Q: The target is an enoyl-CoA hydratase from Psychrobacter: MTYLAFYIAKQGKALDRIISMIDRSPYSHCELVIKNLGEQRYDCISSSHRDGGLRRKTIHMEPSHWVLIPVMCDIDYAVRWFNRRQNFKYDYLALIRTVIPGFYNPERRLFCSEACADMLELVDPASYGLRKLYKWALDNPAT

The starting binder is an antibody Fv, its heavy (HC) and light (LC) chains each numbered sequentially: VH: QVQLQESGPGLVAPSQSLSITCTVSGFPVNRGEWNWVRQPPGKGLEWLGMIYSDGSAAYNSALKSRLSISKDNSKSQVFLKMNSLHTDDTARYYCARDTKRGIGYWGQGTTLTVSS VL: DIVLTQSPASLSASVGETVTITCRASGNIYKFLAWYQQKQGKSPQLLVYYATNLLDGVPSRFSGSGSGTQYSLKINSLQPDDFGSYYCQHEEYLPLTFGGGTKLEIK

Folding the sequences together gives this model.
């Protein structure tokens, strides 16, 4: 079972609250969960400011801090997508594009929601902020 | 239905530049990732680089200083440029699209001969 | 960069024989290894992805195996259509690299 996992901004730090405010959602970060490892541990792919960009890692997800929504995902595609982009960095300017269409989109940089949207094969991944991705996940339930 | 067709100059003198065009049909170029691979006569395959959907490119480290990969989404074309050609650059050049499982769609390739 | 060392470089075999081609990686590639077949004068064709998974339409007499740094392609009961060159390719990270190839010829 694959998920989109959303981090609850008010459980985070100042940057999380800033992202939540700009994105106009309760979330500040998202992960594509490709495997449940048990004991609230998940194998995840996303772009993270704390990790300097796109990466795959195991995350312990406390239920009080994360919302997991089941999604349909082609895991083989998602992992291949990631393998080709391991040097991609975090895009701090991505949220501006959600309010100013066509604003500068730097190459080799990804916001967490953009990376997740692209791995899920969504059309126009750059248009997905956290709010839009969360709504998409609710509207497109896995089974 | 996805078709890739390479076209290039065929014969080029040493020290000159190569330009090869990959024309794509049956799949939008802006949604794919495109690889360039070459094969010298009687030899193995060598990955040259790729272009991401965002237009940025990654290259084989040994050839990086001489390579440029670009695309034109509206014309459904992907381009390979290589400067400062040597006779060692004589090869068949392929463009190829990634699939979910590997590099699954290959053109027929175009032969480049580098000779005086 | 990952270096892939294939062996043997060439192999002669008869129809009906079983052959094994090996590919050794210079570092762990975590099964992100593909096998390609190239017949004389043709473009490469993907056979195996993620070390062990056959692409749809590939005969079951082909099998891939391995992990870590050691990988193999086995062809049971060779058919005339199986002769050609075989390449391993890693895709753990960029740059992508191919092995040197194995030419499989009819004896």
């Amino acid at each position: 079972m694959t998920y989109l996992a959303f981090y609850i901004a008010k459980q985070g730090k100042a940057l999380d609250r800033i992202i939540s405010m700009i994105d106009r959602s309760p979330y500040s970060h998202c992960e594509l969960v490709i495997k449940n490892l048990g004991e609230q541990r998940y194998d995840c792919i996303s772009s993270s400011h704390r990790d300097g960009g796109l990466r795959r890692k195991t995350i312990h997800m406390e239920p009080s801090h994360w919302v997991l929504i089941p999604v349909m995902c082609d895991i083989d595609y998602a992992v291949r997508w990631f393998n080709r982009r391991q040097n991609f960095k975090y895009d701090y300017l991505a949220l501006i594009r959600t309010v100013i269409p066509g604003f500068y989109n730097p190459e080799r940089r990804l916001f967490c929601s953009e990376a997740c949207a692209d791995m899920l094969e969504l059309v126009d991944p750059a248009s997905y902020g956290l709010r839009k991705l969360y709504k998409w996940a609710l509207d497109n339930p896995a089974t | 239905q996805v078709q890739l067709q390479e076209s290039g100059p065929g014969l080029v003198a040493p020290s000159q530049s190569l330009s090869i065009t990959c024309t794509v049909s049956g799949f939008p170029v802006n949604r794919g990732e495109w690889n360039w691979v070459r094969q010298p006569p009687g030899k193995g395959l060598e990955w040259l680089g790729m272009i991401y959907s965002d237009g940025s490119a990654a290259y084989n480290s040994a050839l990086k200083s001489r390579l440029s990969i670009s695309k034109d989404n509206s014309k459904s074309q992907v381009f390979l440029k290589m400067n400062s050609l040597h006779t060692d650059d004589t090869a068949r050049y392929y463009c190829a699209r990634d699939t979910k499982r590997g590099i699954g769609y290959w053109g027929q390739g175009t032969t480049l001969t580098v000779s005086s | 960069d990952i270096v892939l060392t294939q062996s043997p470089a060439s192999l002669s075999a008869s129809v009906g024989e079983t052959v094994t081609i090996t590919c050794r990686a210079s570092g762990n590639i975590y099964k992100f290894l593909a096998w390609y077949q190239q017949k004389q004068g043709k473009s490469p064709q993907l056979l195996v992805y993620y070390a062990t998974n056959l692409l749809d339409g590939v005969p079951s007499r082909f099998s891939g195996s391995g992990s870590g740094t050691q990988y193999s392609l086995k062809i049971n009961s060779l058919q005339p259509d199986d002769f050609g060159s075989y390449y391993c390719q890693h895709e753990e990270y960029l740059p992508l690299t191919f092995g040197g190839g194995t030419k499989l010829e009819i004896k």

Where does it sit?

A: On a target helix carrying Asp76, Tyr77, Val79, Arg80, Asn83 and Arg84, and on nearby residues including Asp74, Arg85, Glu107, Arg108 and Glu121. All structures and binding effects here are computed, not measured. Each trial is compared with the reference, the best design so far.

Q: The first trial swaps HC alanine 58 to aspartate and HC glycine 102 to asparagine. The old residues graze target Arg108 and Arg80, respectively. Is binding worse or better?

A: Better, by prediction, so this becomes the reference. Asp58 forms a salt bridge with Arg108, while Asn102 only brushes Arg80 and Arg84. The charge pair is the likelier cause, though the swaps come together.

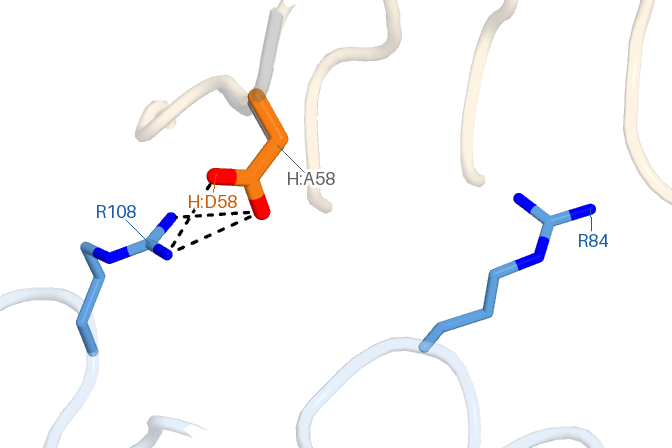
HC alanine 58 to aspartate near target Arg84 and Arg108, with the old side chain gray, the new orange and the target blue. In every panel, a dashed line is a polar contact in that particular model; some don't hold up in repeat predictions, and the text doesn't count them.

Q: Next come HC aspartate 58 to serine, HC aspartate 98 to asparagine and LC leucine 96 to tyrosine. Asp58 pairs with target Arg108, Asp98 with Arg80 and Arg84, and Leu96 grazes Arg84. Do these raise, lower or preserve binding?

A: They lower predicted binding sharply. Ser58 hydrogen-bonds to Arg108, but Asn98 and Tyr96 merely skim Arg84. Removing negative charges from an arginine-rich surface probably costs the most.

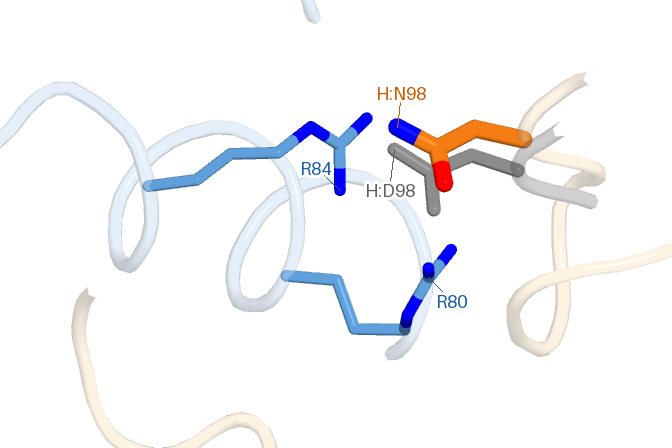
HC aspartate 98 to asparagine, with target Arg80 and Arg84.

Q: Take HC arginine 101 to lysine, HC asparagine 102 to serine and LC phenylalanine 32 to isoleucine. Arg101 pairs with target Asp74, Asn102 brushes Arg80 and Arg84, and Phe32 rests on Val79. Should the variant keep, gain or lose binding?

A: It is expected to lose binding. The Asp74 bridge goes, and all three new residues make only glancing contact. Isoleucine may be too small to replace the ring against the helix.

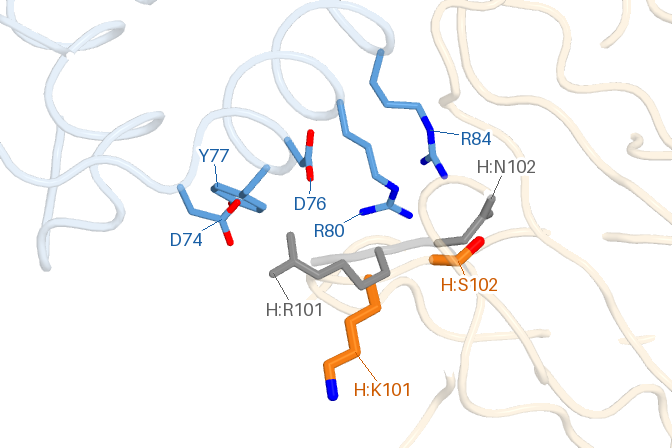
HC arginine 101 to lysine and asparagine 102 to serine, with target Asp74, Asp76, Tyr77, Arg80 and Arg84.

Q: What of LC phenylalanine 32 to tryptophan with LC glutamate 92 to leucine? Phe32 lies on target Val79, and Glu92's backbone hydrogen-bonds to Gln86. Would dropping this pair mean missing a better binder?

A: No, predicted binding declines. Trp32 lies against Asp76 and Arg80, and Leu92 against Arg80 and Asn83, but HC Met50 and Tyr52 lose their packing on target Arg84. A shift in pose may be responsible.

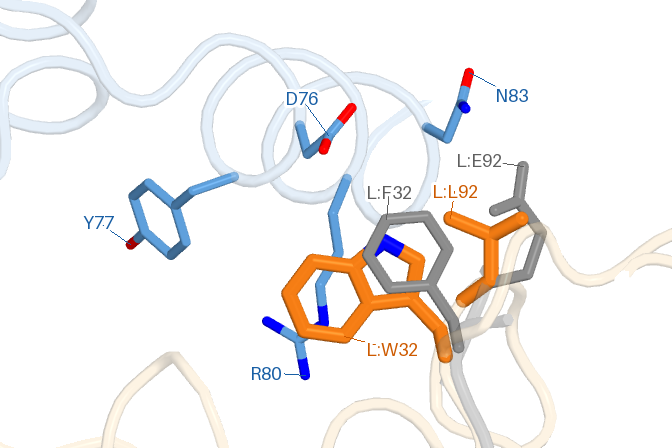
LC phenylalanine 32 to tryptophan and glutamate 92 to leucine, the old binder overlaid on the new pose, with target Asp76, Tyr77, Arg80 and Asn83.

Q: Now HC lysine 100 to arginine, LC tyrosine 50 to isoleucine and LC tyrosine 93 to arginine. Lys100 contacts target Tyr77 and pairs with Glu121, Tyr50 has no steady partner, and Tyr93 grazes Asn83 and Gln86. How would you characterise the effect?

A: Favourable: modelled binding improves, and all three swaps enter the reference. Arg100 bridges both Asp74 and Glu121, plausibly helped by its broad charged tip, and its backbone bonds to Arg80, as does that of HC Asn102. Ile50 meets Asp76, while Arg93 stays peripheral.

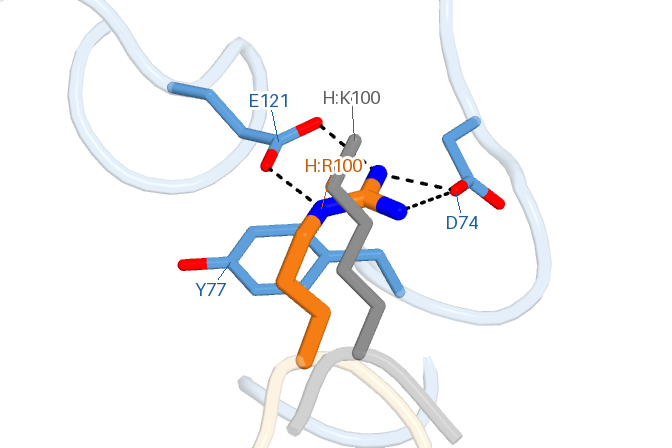
HC lysine 100 to arginine, with target Asp74, Tyr77 and Glu121.

Q: Consider HC alanine 57 to glutamate, HC aspartate 98 to glutamine and LC glutamate 92 to proline. Ala57 skims target Arg108, Asp98 holds Arg80 and Arg84, and Glu92's backbone bonds to Gln86. Does this bind less well than the reference?

A: Yes, far less well in the prediction, which finds no reliable placement. Contacts cannot explain it, though glutamine removes a charge and proline could distort the loop.

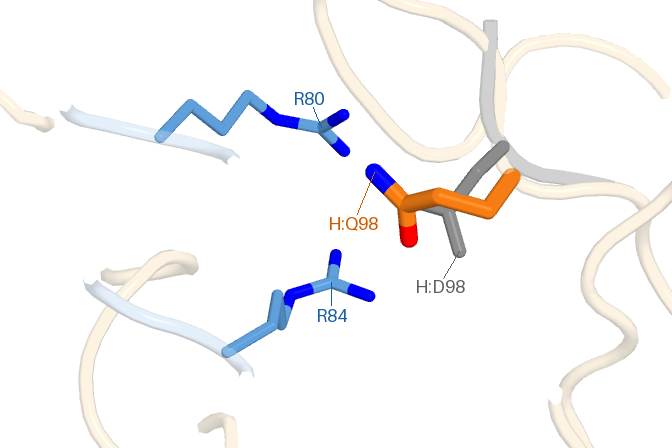
HC aspartate 98 to glutamine, overlaid on the reference pose, with target Arg80 and Arg84.

Q: In HC, aspartate 58 goes to alanine, aspartate 98 to glutamate and arginine 101 to glutamate. The originals pair with target Arg108, Arg80 plus Arg84, and Asp74, respectively. Worse or better?

A: Much worse, as computed. Glu98 keeps both bridges, but Ala58 loses its own, and HC Ser56 also releases Arg108. Glu101 bonds to Arg80 through its backbone. Losing Arg108 probably hurts, as may adding an acid near Asp74.

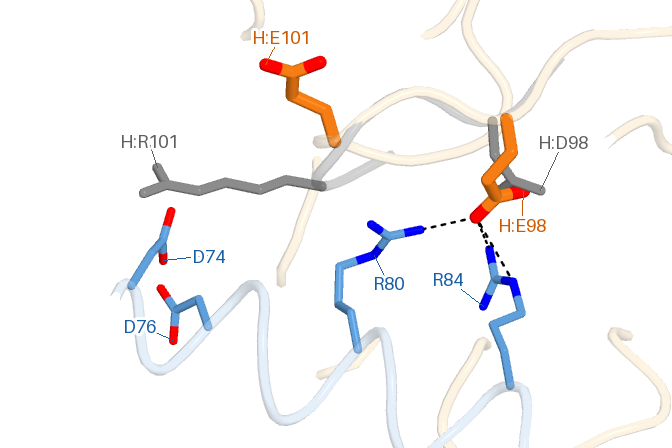
HC aspartate 98 to glutamate and arginine 101 to glutamate, with target Asp74, Asp76, Arg80 and Arg84.

Q: Indicate what HC asparagine 102 to glutamine and LC leucine 94 to aspartate do to binding. Asn102's backbone bonds to target Arg80, and Leu94 brushes Asn83 and Arg84.

A: They greatly lower predicted binding. The pose is too uncertain to assign contacts or blame, but adding an acid near an arginine is apparently no guarantee of a gain.

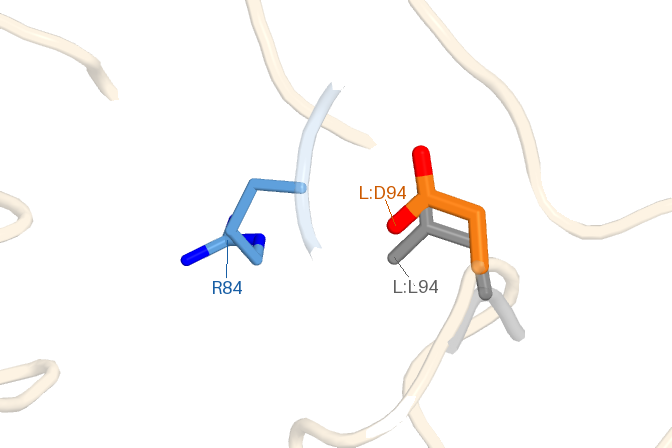
LC leucine 94 to aspartate, with target Arg84.

Q: In LC, isoleucine 50 goes to arginine and glutamate 91 to glutamine. Ile50 rests on target Asp76, while Glu91 pairs with Arg80 and Arg84 and bonds to Asn83 through its backbone. Is binding kept, gained or lost?

A: A loss is predicted. Arg50 gains a salt bridge with Asp76, but Gln91 offers the arginines neutral hydrogen bonds in place of bridges. The central charge seems to be worth more than the new one.

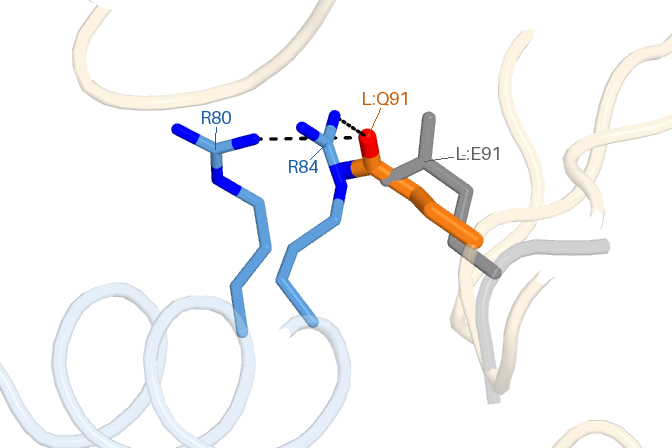
LC glutamate 91 to glutamine, with target Arg80 and Arg84.

Q: Suppose I drop HC aspartate 98 to valine with LC isoleucine 50 to lysine. Asp98 bridges target Arg80 and Arg84, and Ile50 touches Asp76. Do I miss a better binder?

A: No, modelled binding falls. Lys50 pairs with Asp76, but Val98 hardly reaches either arginine, and LC Glu91 loses its bridge to Arg84. Again, the new pair appears not to repay the loss.

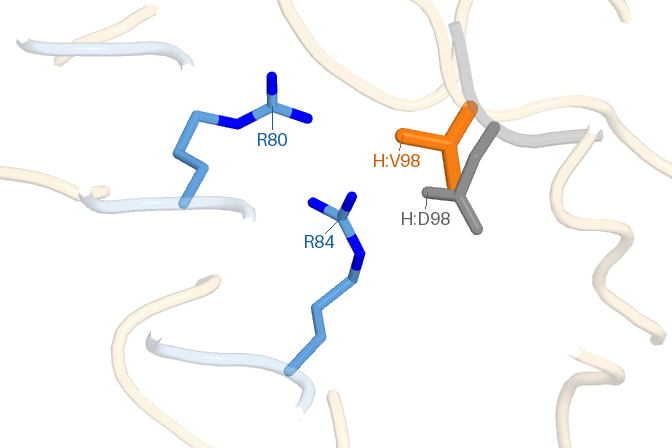
HC aspartate 98 to valine, with target Arg80 and Arg84.

Q: Characterise HC glycine 55 to histidine with HC aspartate 58 to tyrosine. Gly55 grazes target Glu107, and Asp58 pairs with Arg108.

A: Strongly unfavourable for predicted binding. His55 finds no lasting partner, Tyr58 only skims Asn87 and Arg108, and HC Ser56 lets go of Glu107 and Arg108. Bulk seems a poor substitute for charge here.

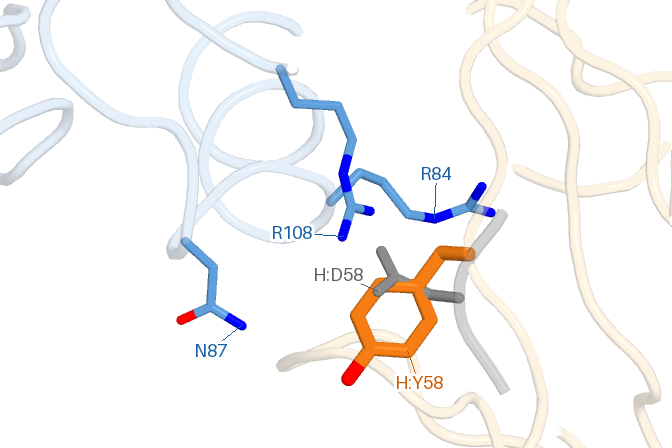
HC aspartate 58 to tyrosine, with target Arg84, Asn87 and Arg108.

Q: In HC, alanine 57 goes to threonine, aspartate 58 to alanine and asparagine 102 to glycine. Ala57 brushes target Arg108, Asp58 bridges to it, and Asn102's backbone bonds to Arg80. Does this bind less well?

A: Yes, it is predicted to be far weaker. Thr57's backbone bonds to Arg108, but Ala58 and Gly102 keep only faint contact. Undoing the first trial's swaps probably loosens the hold on both arginines.

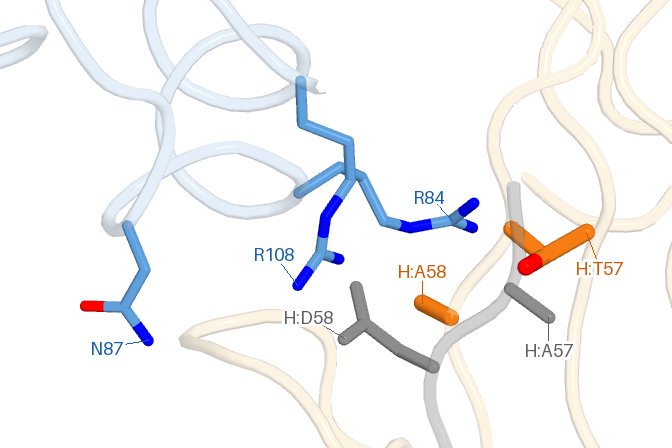
HC aspartate 58 to alanine and alanine 57 to threonine, with target Arg84, Asn87 and Arg108.

Q: Is binding worse or better with HC arginine 101 to isoleucine and LC phenylalanine 32 to tryptophan? Arg101 pairs with target Asp74, and Phe32 lies on Val79 and Arg80.

A: Better, by prediction, and this becomes the reference. Trp32 spans Asp76, Val79 and Arg80, while Ile101 lightly touches the helix. HC Arg100 already serves Asp74, perhaps making Arg101 dispensable. Tryptophan also appeared in a losing trial, so any benefit from its larger ring seems to depend on context.

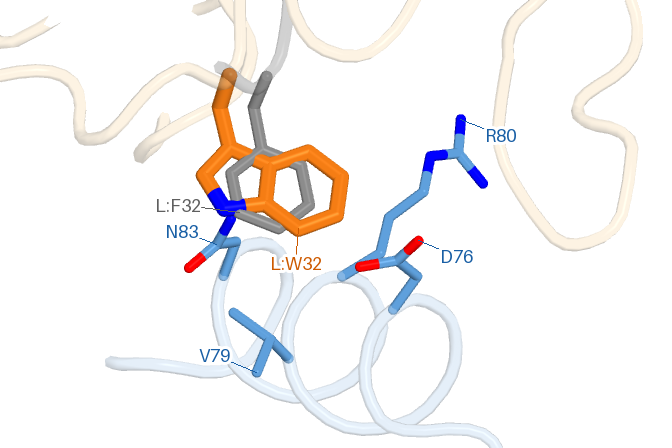
LC phenylalanine 32 to tryptophan, with target Asp76, Val79, Arg80 and Asn83.

Q: Do HC tryptophan 34 to phenylalanine and LC glutamate 92 to leucine raise, lower or preserve binding? Trp34 has no steady target contact, and Glu92's backbone bonds to target Gln86.

A: They roughly preserve predicted binding, and the reference stands. Phe34 stays off the target, and Leu92 keeps the Gln86 bond, presumably because a backbone bond does not need the acidic side chain.

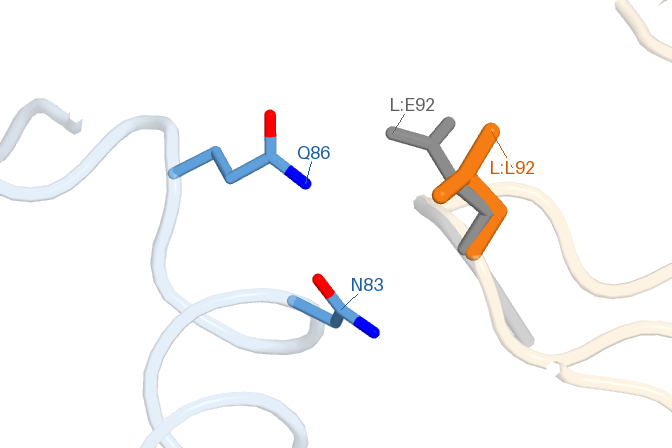
LC glutamate 92 to leucine, with target Asn83 and Gln86.

Q: Which design is best overall?

A: The one carrying HC Asp58, Arg100, Ile101 and Asn102 with LC Trp32, Ile50 and Arg93. It has a confidently modelled interface and is predicted to bind far better than the start: VH: QVQLQESGPGLVAPSQSLSITCTVSGFPVNRGEWNWVRQPPGKGLEWLGMIYSDGSADYNSALKSRLSISKDNSKSQVFLKMNSLHTDDTARYYCARDTRINIGYWGQGTTLTVSS VL: DIVLTQSPASLSASVGETVTITCRASGNIYKWLAWYQQKQGKSPQLLVYIATNLLDGVPSRFSGSGSGTQYSLKINSLQPDDFGSYYCQHEERLPLTFGGGTKLEIK

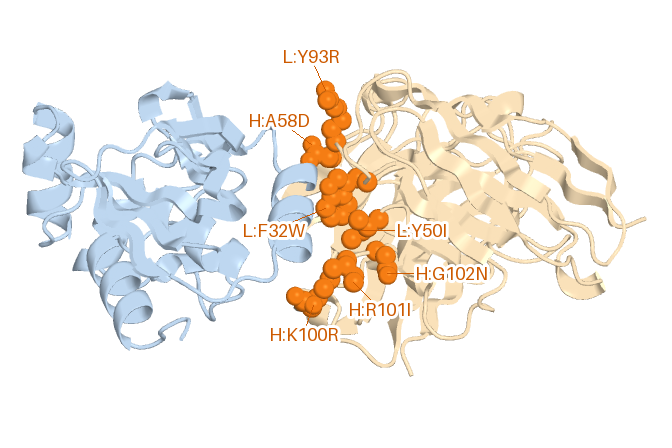
The final complex, target pale blue and binder pale orange, with side chains that differ from the start as orange spheres.

Q: What does this target want from a binder?

A: The predictions favor acids facing its arginines: HC Asp98 and LC Glu91 for Arg80 and Arg84, HC Asp58 for Arg108, and the untested HC Glu33 for Arg85. They favor HC Arg100 between target Asp74 and Glu121, and a large aromatic at LC 32 against the helix. HC Met50 and Tyr52, also untested, pack around target Arg84.

They disfavor neutralising HC 58, HC 98 or LC 91, and a positive charge at LC 50 does not make up for either of the last two. Because every trial combines swaps, these recurring patterns deserve more trust than the credit given to any single residue.